# Reading an antibody interface on the antitoxin PezA, one edit at a time

The target is PezA, an antitoxin from Eubacteriales that neutralizes its partner toxin, PezT. The binder is an antibody Fv, written here as a heavy chain (H:) and a light chain (L:). Residues without a prefix belong to the target. Numbering simply runs in sequence along each chain shown, so it follows no antibody numbering scheme.

Target sequence: MNNRIRELRKSLHLSQTEFAREIGLKQNAISYMEKNGSTVTEQNIKAICARFHVNEDWLRSGSGNMFLEYNRRQEEFFAVFGALSPILQDYLIKTARDLLDAQLKLQSFPGEASQ

The site lies near the start of PezA. Its helices offer a mix of charges: R6, K10, R21 and R51 are basic, while E18, E22 and E34 are acidic. Q16, T17, Q27 and S31 add polar surface, and a short loop contributes H13, L14 and S15.

Starting design, heavy then light chain: VH: EVQLVESGGGLIQPGGSLRLSCAASGLILISYYMSWVRQAPGKGLEWVSVIFTRGDTDYADSVKGRFTISRDNSKNTLYLQMNSLRAEDTAVYYCARQGSMLDSWGQGTLVTVSS VL: DIQMTQSPSSLSASVGDRVTITCQASQDIDDSLNWYQQKPGKAPKLLIYDATDLHTGVPSRFSGSGSGTDFTFTISSLQPEDIATYYCQQTYSDPLTFGQGTRLEIK

Structure prediction before any mutation:
Amino acid sequence: MNNRIRELRKSLHLSQTEFAREIGLKQNAISYMEKNGSTVTEQNIKAICARFHVNEDWLRSGSGNMFLEYNRRQEEFFAVFGALSPILQDYLIKTARDLLDAQLKLQSFPGEASQ
Amino acid sequence: EVQLVESGGGLIQPGGSLRLSCAASGLILISYYMSWVRQAPGKGLEWVSVIFTRGDTDYADSVKGRFTISRDNSKNTLYLQMNSLRAEDTAVYYCARQGSMLDSWGQGTLVTVSS
Amino acid sequence: DIQMTQSPSSLSASVGDRVTITCQASQDIDDSLNWYQQKPGKAPKLLIYDATDLHTGVPSRFSGSGSGTDFTFTISSLQPEDIATYYCQQTYSDPLTFGQGTRLEIK
């Protein structure tokens, strides 16, 4: 796990200080986590995976891909949303809620197994 | 292709203020850490400030309290507000994309602080 | 703050020579070190990141080594276009400090 935390940080091109800041920690906590044989708390594993959209199985055991596929779409969405005016942000939120409602209605019908 | 274009440099008296701009194309600023790095004439490089994707900031001690990094997401433009300027602030100021490395740089804008 | 000490401050070598520049950190920074090339009147250009990894498009004659506190940048066979000032930078913690630079000249 410790080497995969280092691999993750390097793939994101972040300093230990920057990586720590993203999960509410100080640099020395990241330095400790990257040392072979150091203990990484469950809270820190969850914080890393949530913040950077990391596959937890990969972080813990090396299984699968480093990142969850949907994190790219979420990153693009937040970038676009932040660039909109407040009025257009409100409209986008409304549209997204309407789409979610429509999706939930489709999931209530026998055809929801479609891909 | 990424392009970063700095502007707003010039001659100013000590104690004065300037605002530098960095117009970005080929990247969305809110998706990256962005920094200012300066170089006094004939001298080395000095890291000045960074703005993180969430909008929090950090500064070199030499400028803390006098300089403010910011961005305008709708204009895709990075700013450096420089107040209480001193002769030692005389430098070429570069904006750059930051990660674990500074891999995209502008061409710089010259700030001269002289009586 | 982490201080970076570069050596030598200037260097003169012939085309084809092996050139070595060193950088020392004031504390252990693992491999969190970058090397930059700057030509007169131009912005710095990233050559090497994480002490050893070549940035995209950088010629293989450039290399880096080291970890902890002592780092080495090498040009295996100096070319005329390599005239520049070279900087190391630690990327371990903010502020991301630079070495003072090494000016490289061709004899």
């Amino acid at each position: 796990m410790n080497n995969r935390i280092r691999e993750l940080r390097k793939s994101l091109h972040l300093s230990q200080t920057e990586f720590a800041r993203e999960i509410g920690l100080k640099q020395n906590a990241i330095s400790y986590m990257e040392k072979n044989g150091s203990t990484v708390t469950e809270q820190n594993i969850k914080a890393i995976c949530a913040r950077f959209h990391v596959n937890e199985d990969w972080l813990r055991s090396g299984s699968g891909n480093m990142f969850l596929e949907y994190n790219r779409r979420q990153e693009e969405f937040f970038a676009v949303f932040g660039a909109l005016s407040p009025i257009l942000q409100d409209y986008l939120i409304k549209t997204a809620r309407d789409l979610l409602d429509a999706q939930l209605k489709l999931q209530s019908f026998p055809g929801e197994a479609s891909q | 292709e990424v392009q970063l274009v700095e502007s707003g440099g010039g001659l100013i008296q000590p104690g004065g203020s300037l605002r530098l701009s960095c117009a970005a194309s080929g990247l969305i600023l809110i998706s990256y850490y962005m920094s200012w790095v300066r170089q006094a004439p004939g001298k080395g490089l000095e890291w000045v400030s960074v703005i993180f994707t969430r909008g929090d900031t950090d500064y070199a001690d030499s400028v803390k309290g006098r300089f403010t990094i910011s961005r305008d997401n709708s204009k895709n433009t990075l700013y450096l507000q420089m107040n209480s300027l001193r002769a030692e602030d005389t430098a070429v100021y570069y904006c750059a994309r930051q990660g674990s490395m500074l891999d995209s740089w502008g061409q710089g804008t010259l700030v001269t602080v002289s009586s | 703050d982490i201080q970076m000490t570069q050596s030598p401050s200037s260097l003169s070598a012939s085309v084809g020579d092996r050139v070595t520049i060193t950088c020392q950190a004031s504390q252990d920074i693992d491999d969190s070190l970058n090397w930059y090339q700057q030509k007169p009147g131009k912005a710095p250009k990233l050559l090497i990141y994480d002490a050893t990894d070549l940035h995209t498009g950088v010629p293989s004659r450039f290399s880096g080594s080291g970890s902890g506190t002592d780092f080495t940048f090498t040009i295996s066979s100096l070319q005329p276009e390599d005239i520049a000032t070279y900087y190391c930078q630690q990327t371990y913690s903010d502020p991301l400090t630079f070495g003072q630079g090494t000016r490289l000249e061709i004899k």

In this design, H:Y33 packs on L14, E18 and E22, and also hydrogen-bonds to E22. H:D56 and H:D58 form salt bridges with R21. On the light chain, L:D30 pairs with R6, L:D31 pairs with both R6 and K10, and L:Y92 reaches Q16, Q27 and S31.

Every structure and every effect on binding described below is computed by a model; none is measured. Each design is compared with the best design so far, which changes only when a new design scores above it.

## H:Y33->S with L:S93->T

Q: H:Y33 sits in CDR-H1 against L14, E18 and E22, while L:S93 in CDR-L3 only grazes T17 and Q27. What happens when the first becomes a small serine and the second a threonine?

A: The design with H:Y33->S and L:S93->T scores below the starting design, which stays the best design so far. The old tyrosine combines a broad aromatic ring with a hydrogen bond to E22. Serine is too small to replace that packing, which probably explains part of the predicted loss. The model places neither new side chain reliably, and the two edits can't be separated here.

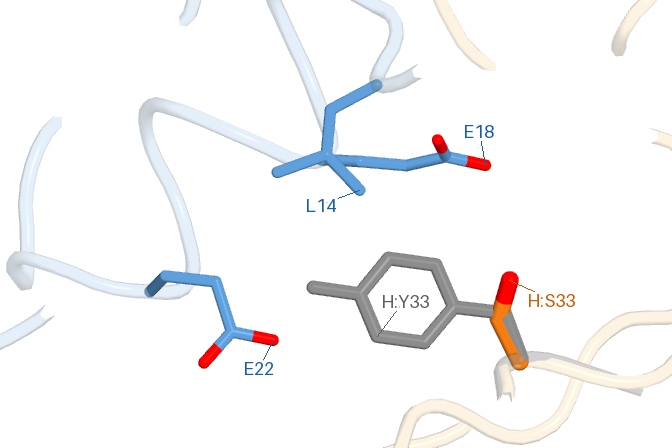
H:Y33->S in close-up, with the old side chain gray, the new one orange and the target's L14, E18 and E22 blue. These views use one predicted model apiece and draw its polar contacts as dashes; only those that persist from model to model count as bonds in the text.

## L:D31->L with L:T91->K

Q: L:D31 in CDR-L1 bridges R6 and K10, and L:T91 in CDR-L3 lies at the edge of S15. Can leucine and lysine take over?

A: With L:D31->L and L:T91->K, the design scores below the best design so far, and neither edit is kept. Leucine has no charge to offer two basic residues, so losing the salt bridges is a likely cause. The lysine may matter too, but its position is uncertain, and the pair doesn't show how the loss divides.

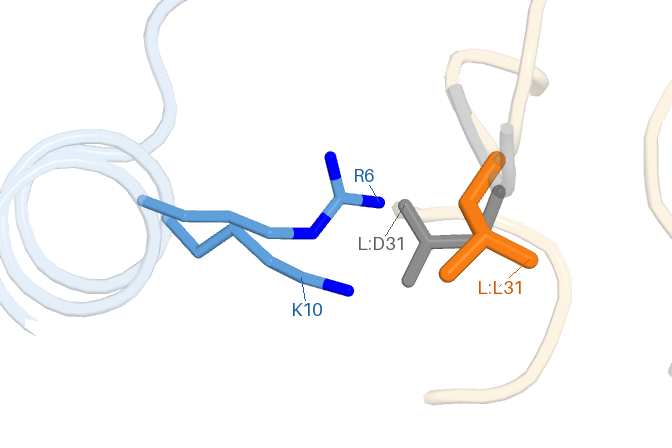
L:D31->L beside the target's R6 and K10.

## H:F52->Y with L:D53->K

Q: H:F52 in CDR-H2 packs on E18 and R21. L:D53 in CDR-L2 has no steady contact with the target. Does it help to make them tyrosine and lysine?

A: H:F52->Y and L:D53->K together score above the starting design, and both carry forward. The contacts leave the reason open. H:Y52 packs on R21 but no longer on E18, and L:K53 only brushes K10, a residue of the same charge. The whole pose shifts, and the side chain of H:S100 gains a hydrogen bond to the backbone of H13. That new bond may contribute to the predicted gain, but neither edit can be credited alone.

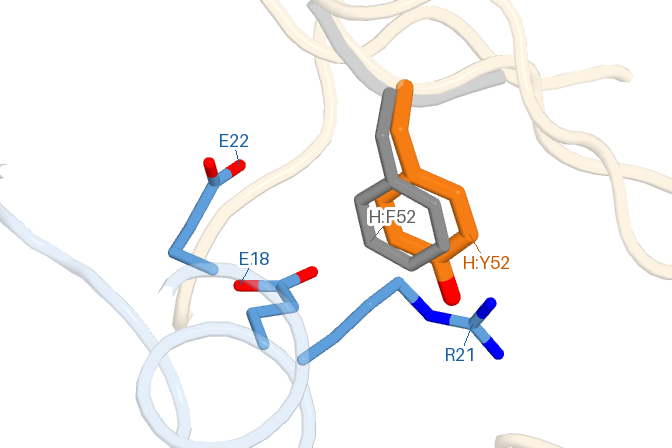
H:F52->Y near the target's E18, R21 and E22.

## L:D31->W with L:D50->Y

Q: Two light-chain aspartates face basic residues: L:D31 bridges R6 and K10, and L:D50 in CDR-L2 bridges and packs on K10. Could large aromatic rings serve instead?

A: The design carrying L:D31->W and L:D50->Y scores far below the best design so far, so both aspartates stay. The edits remove two negative charges from a basic patch, which is a likely reason for the large predicted loss. Neither ring settles into a dependable position, and the share owed to each edit is unknown.

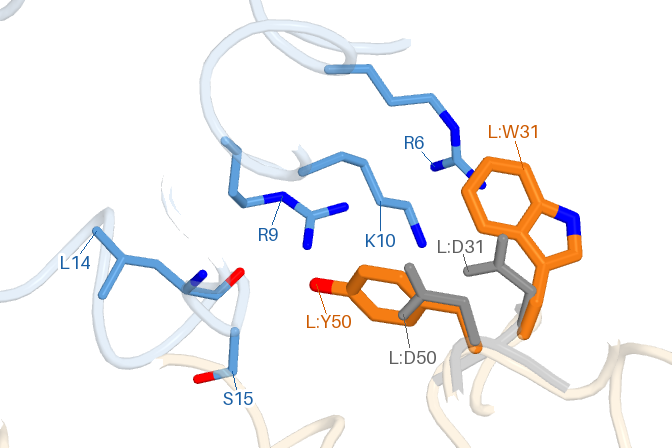
L:D31->W and L:D50->Y, with the target's R6, R9, K10, L14 and S15.

## H:D56->W with H:S100->N

Q: H:D56 in CDR-H2 forms a salt bridge with R21. H:S100 in CDR-H3 holds H13 through both its backbone and its side chain, and packs on H13 and L14. What if they become tryptophan and asparagine?

A: H:D56->W and H:S100->N leave the score about level with the best design so far, which is retained. H:W56 gives up the salt bridge but packs on R21 and E22. H:N100 keeps the backbone pairing and the packing, yet loses the side chain's hydrogen bond to H13. Gains and losses may offset each other, though the pair can't prove it.

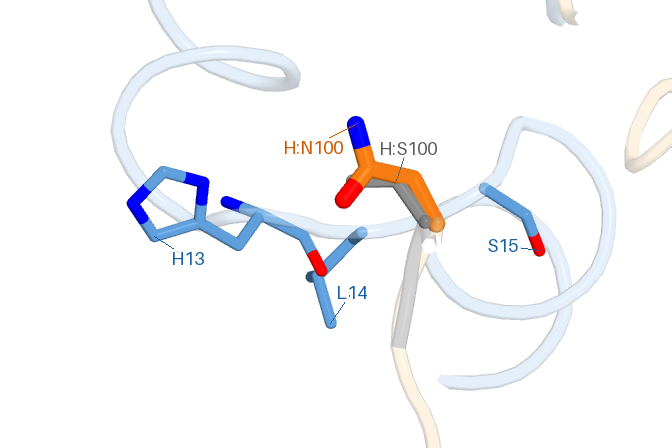
H:S100->N at the loop formed by the target's H13, L14 and S15.

## H:Y33->K

Q: H:Y33 sits beside two glutamates, E18 and E22. Would a positively charged lysine suit them better?

A: H:Y33->K scores below the best design so far, and tyrosine is kept. On charge alone, lysine looks reasonable here, but it has no aromatic ring to pack across L14, E18 and E22. That missing ring probably outweighs any attraction to the glutamates. The model gives no firm position for the lysine, so its actual contacts remain unclear.

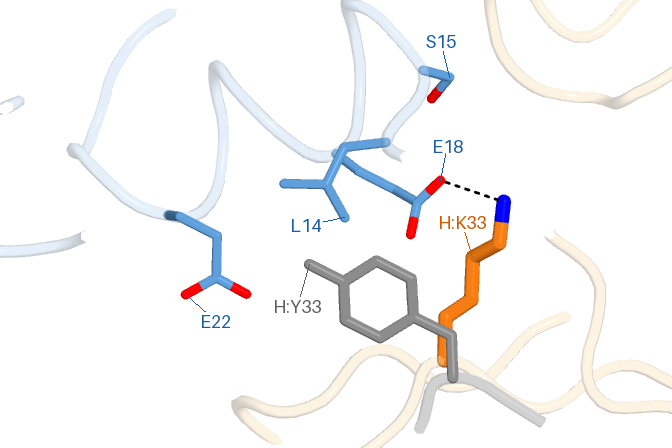
H:Y33->K among the target's L14, S15, E18 and E22.

## L:T91->I

Q: L:T91 makes only slight contact with S15. Does a greasier side chain of similar size find more to hold?

A: L:T91->I scores far below the best design so far, which keeps its threonine. So large a predicted loss is surprising at a position with so little contact, and the contacts don't explain it. The isoleucine has no reliable placement to examine.

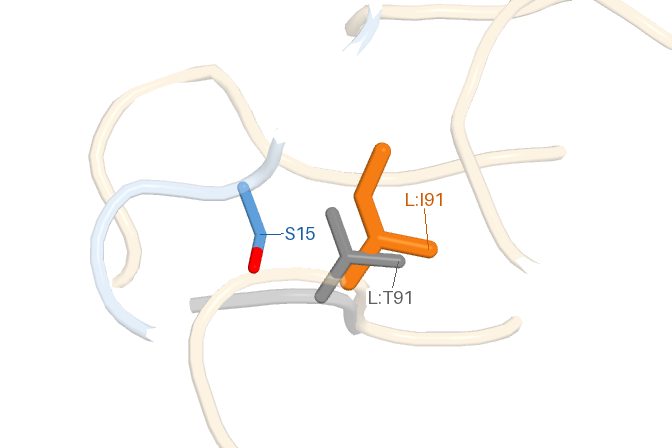
L:T91->I next to the target's S15.

## L:T91->H

Q: What about histidine at the same position, a larger side chain that is both aromatic and polar?

A: L:T91->H scores above the best design so far and becomes part of it. Where threonine only grazed S15, histidine packs on it, and this fuller contact is a plausible source of the predicted gain. There are small costs nearby: L:D50 no longer packs on K10, and L:K53 now sits close to that like-charged lysine.

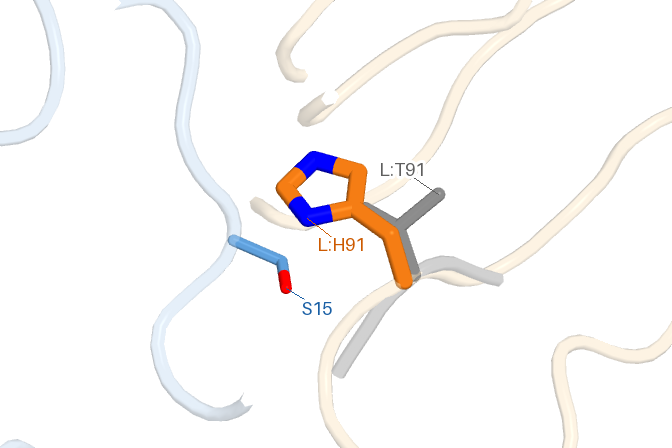
L:T91->H next to the target's S15.

## L:D31->Q with L:Y92->R

Q: L:D31 bridges R6 and K10, while L:Y92 in CDR-L3 packs on Q27 and hydrogen-bonds to Q27 and S31. Can glutamine and arginine fill these places?

A: L:D31->Q and L:Y92->R produce a score far below the best design so far, and neither is adopted. Glutamine is polar but uncharged, so it can't form the salt bridges that aspartate makes, a likely part of the predicted loss. What arginine adds or removes can't be read, because neither new residue is placed with confidence.

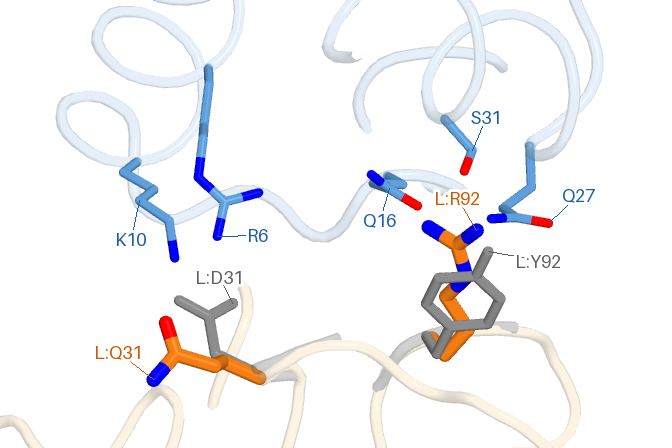
L:D31->Q and L:Y92->R, with the target's R6, K10, Q16, Q27 and S31.

## H:S100->D

Q: H:S100 holds H13 by backbone and side chain alike. Can aspartate do the same?

A: H:S100->D scores below the best design so far, and serine remains. The aspartate keeps the backbone pairing with H13 and the packing on H13 and L14. What disappears is the side chain's hydrogen bond to the backbone of H13, which may account for the predicted loss. Asparagine lost the same bond without a drop in score, but it came with H:D56->W, which could have masked a cost.

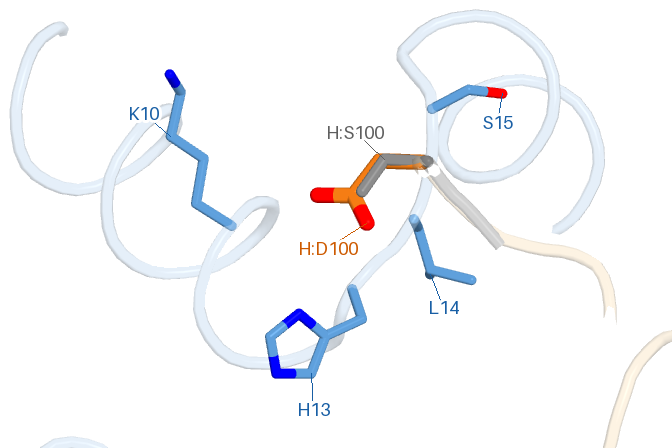
H:S100->D near the target's K10, H13, L14 and S15.

## H:I28->F with L:D30->E

Q: H:I28 in CDR-H1 has no steady contact with the target, and L:D30 in CDR-L1 forms a salt bridge with R6. What does a bigger side chain do at each?

A: With H:I28->F and L:D30->E, the design scores above the best design so far, and both edits carry forward. H:F28 now packs on I93 and R97, outside the main site. L:E30 keeps the negative charge and the bridge to R6, and adds hydrogen bonds to Q16 and S31, though it also sits near the like-charged E34. Glutamate's extra length probably helps it reach further, but the predicted gain belongs to the pair.

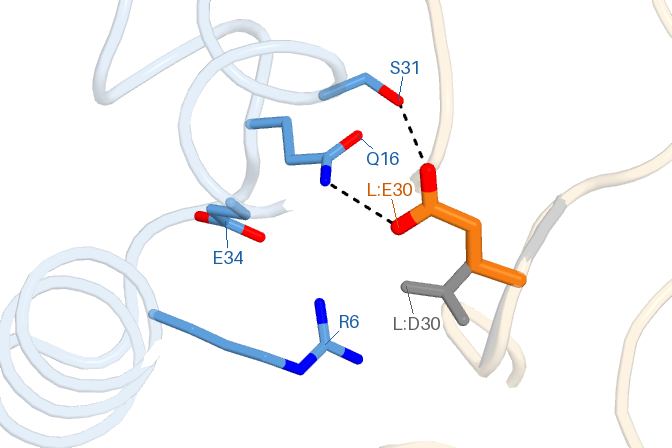
L:D30->E with the target's R6, Q16, S31 and E34.

## H:Y52->F

Q: H:Y52 packs on R21. Does its hydroxyl group matter?

A: H:Y52->F scores about the same as the best design so far, so tyrosine stays. Both rings pack on R21, which suggests that the aromatic surface matters more here than the hydroxyl.

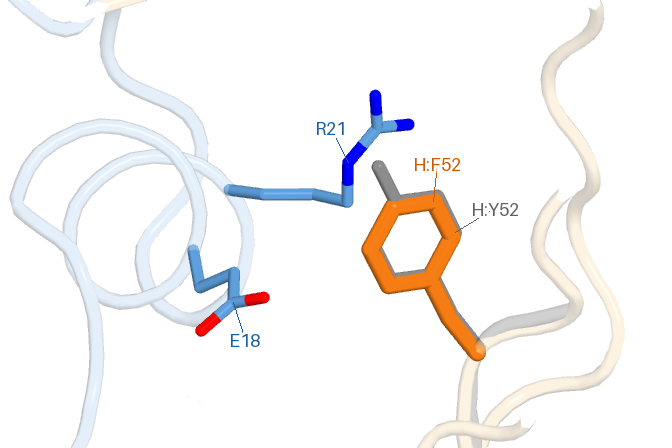
H:Y52->F beside the target's E18 and R21.

## L:D31->N

Q: Asparagine is almost the same size as aspartate but carries no charge. Is that enough at L:D31?

A: L:D31->N scores far below the best design so far, and aspartate is retained. Because this edit stands alone and barely alters size, it points to the negative charge facing R6 and K10 as the likely key. The asparagine itself is not confidently positioned.

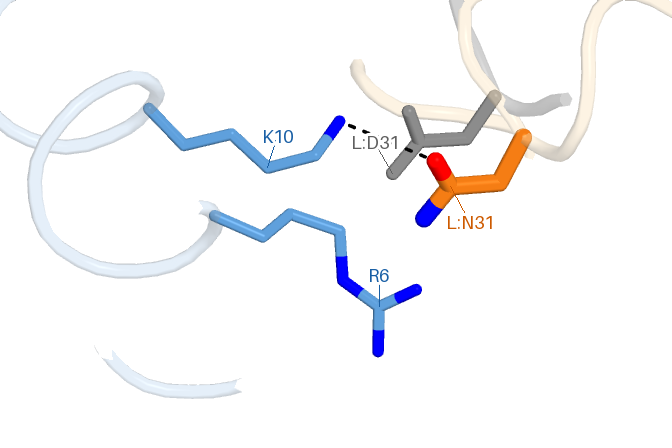
L:D31->N beside the target's R6 and K10.

## H:R54->G with L:Y92->S

Q: H:R54 in CDR-H2 forms a salt bridge with E22 while sitting against the like-charged R51. L:Y92 contacts Q27 and S31, and its backbone bonds to T17. What if both side chains are cut back?

A: H:R54->G and L:Y92->S score below the best design so far, which keeps both larger residues. Glycine makes no steady contact, and serine retains only the backbone hydrogen bond to T17. The predicted loss fits the contacts given up, but it can't be divided between the two edits.

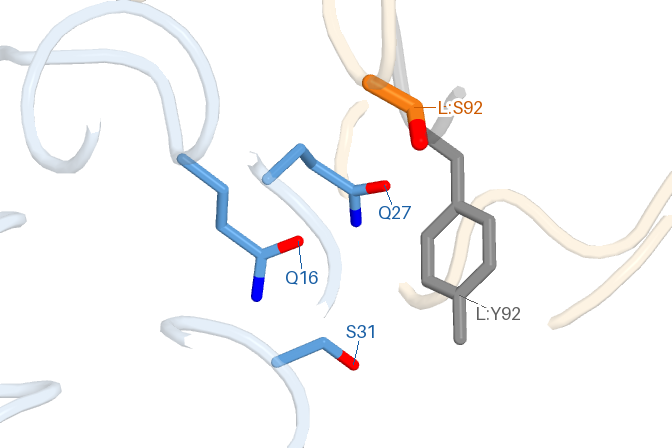
L:Y92->S with the target's Q16, Q27 and S31.

## H:D56->W with L:Y92->I

Q: Tryptophan returns at H:56, this time alongside isoleucine at L:92. How do these do together?

A: H:D56->W and L:Y92->I score above the best design so far, and both are carried forward. H:W56 exchanges a salt bridge with R21 for packing on R21 and E22. L:I92 loses the hydrogen bonds to Q27 and S31, but packs on Q16 and Q27 and keeps its backbone bond to T17. H:Y52 also packs on E18 again, while H:F28 lets go of I93. Broader packing may explain the predicted gain, with the credit shared.

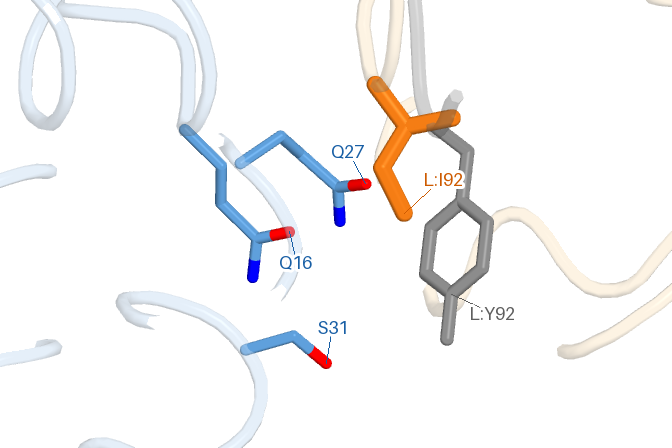
L:Y92->I with the target's Q16, Q27 and S31.

## The final design

This last design is the overall best, and it scores far above the starting design. It differs by H:I28->F, H:F52->Y, H:D56->W, L:D30->E, L:D53->K, L:T91->H and L:Y92->I.

Final design, heavy then light chain: VH: EVQLVESGGGLIQPGGSLRLSCAASGLFLISYYMSWVRQAPGKGLEWVSVIYTRGWTDYADSVKGRFTISRDNSKNTLYLQMNSLRAEDTAVYYCARQGSMLDSWGQGTLVTVSS VL: DIQMTQSPSSLSASVGDRVTITCQASQDIEDSLNWYQQKPGKAPKLLIYDATKLHTGVPSRFSGSGSGTDFTFTISSLQPEDIATYYCQQHISDPLTFGQGTRLEIK

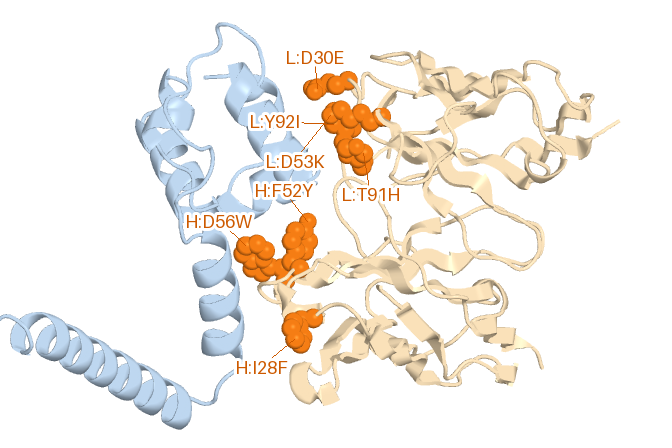
The whole final complex, with the target pale blue, the binder pale orange and the side chains that differ from the start shown as orange spheres.

## What this target wants from a binder

The predictions favor negative charge where the light chain meets R6 and K10. L:D31 is the clearest case: leucine, tryptophan, glutamine and asparagine all come with a loss, and asparagine does so as a lone edit. Nearby, L:30 also suits an acid, and glutamate reaches more partners than aspartate, although its gain is shared with H:F28. L:D50 is best left acidic, with less certainty, since it was changed only alongside L:D31.

On the heavy chain, the predictions favor an aromatic residue at H:33, where tyrosine both packs and hydrogen-bonds; lysine alone scores lower. H:52 accepts either tyrosine or phenylalanine. H:56 tolerates tryptophan in place of aspartate, perhaps helped by H:D58, which still bridges R21. Serine suits H:100 better than aspartate, while asparagine remains unresolved. Keeping H:R54 near E22 looks sensible, but its removal was never tested alone.

Around S15, histidine is favored at L:91 and isoleucine is best avoided. At L:92, isoleucine appears in a better design, whereas serine and arginine appear only in worse ones, always with a second edit. The broad lesson is to match the charge at R6 and K10, pack well along E18, R21 and E22, and not assume that a position with little contact is free to change. Whether any of these designs truly binds PezA remains unknown.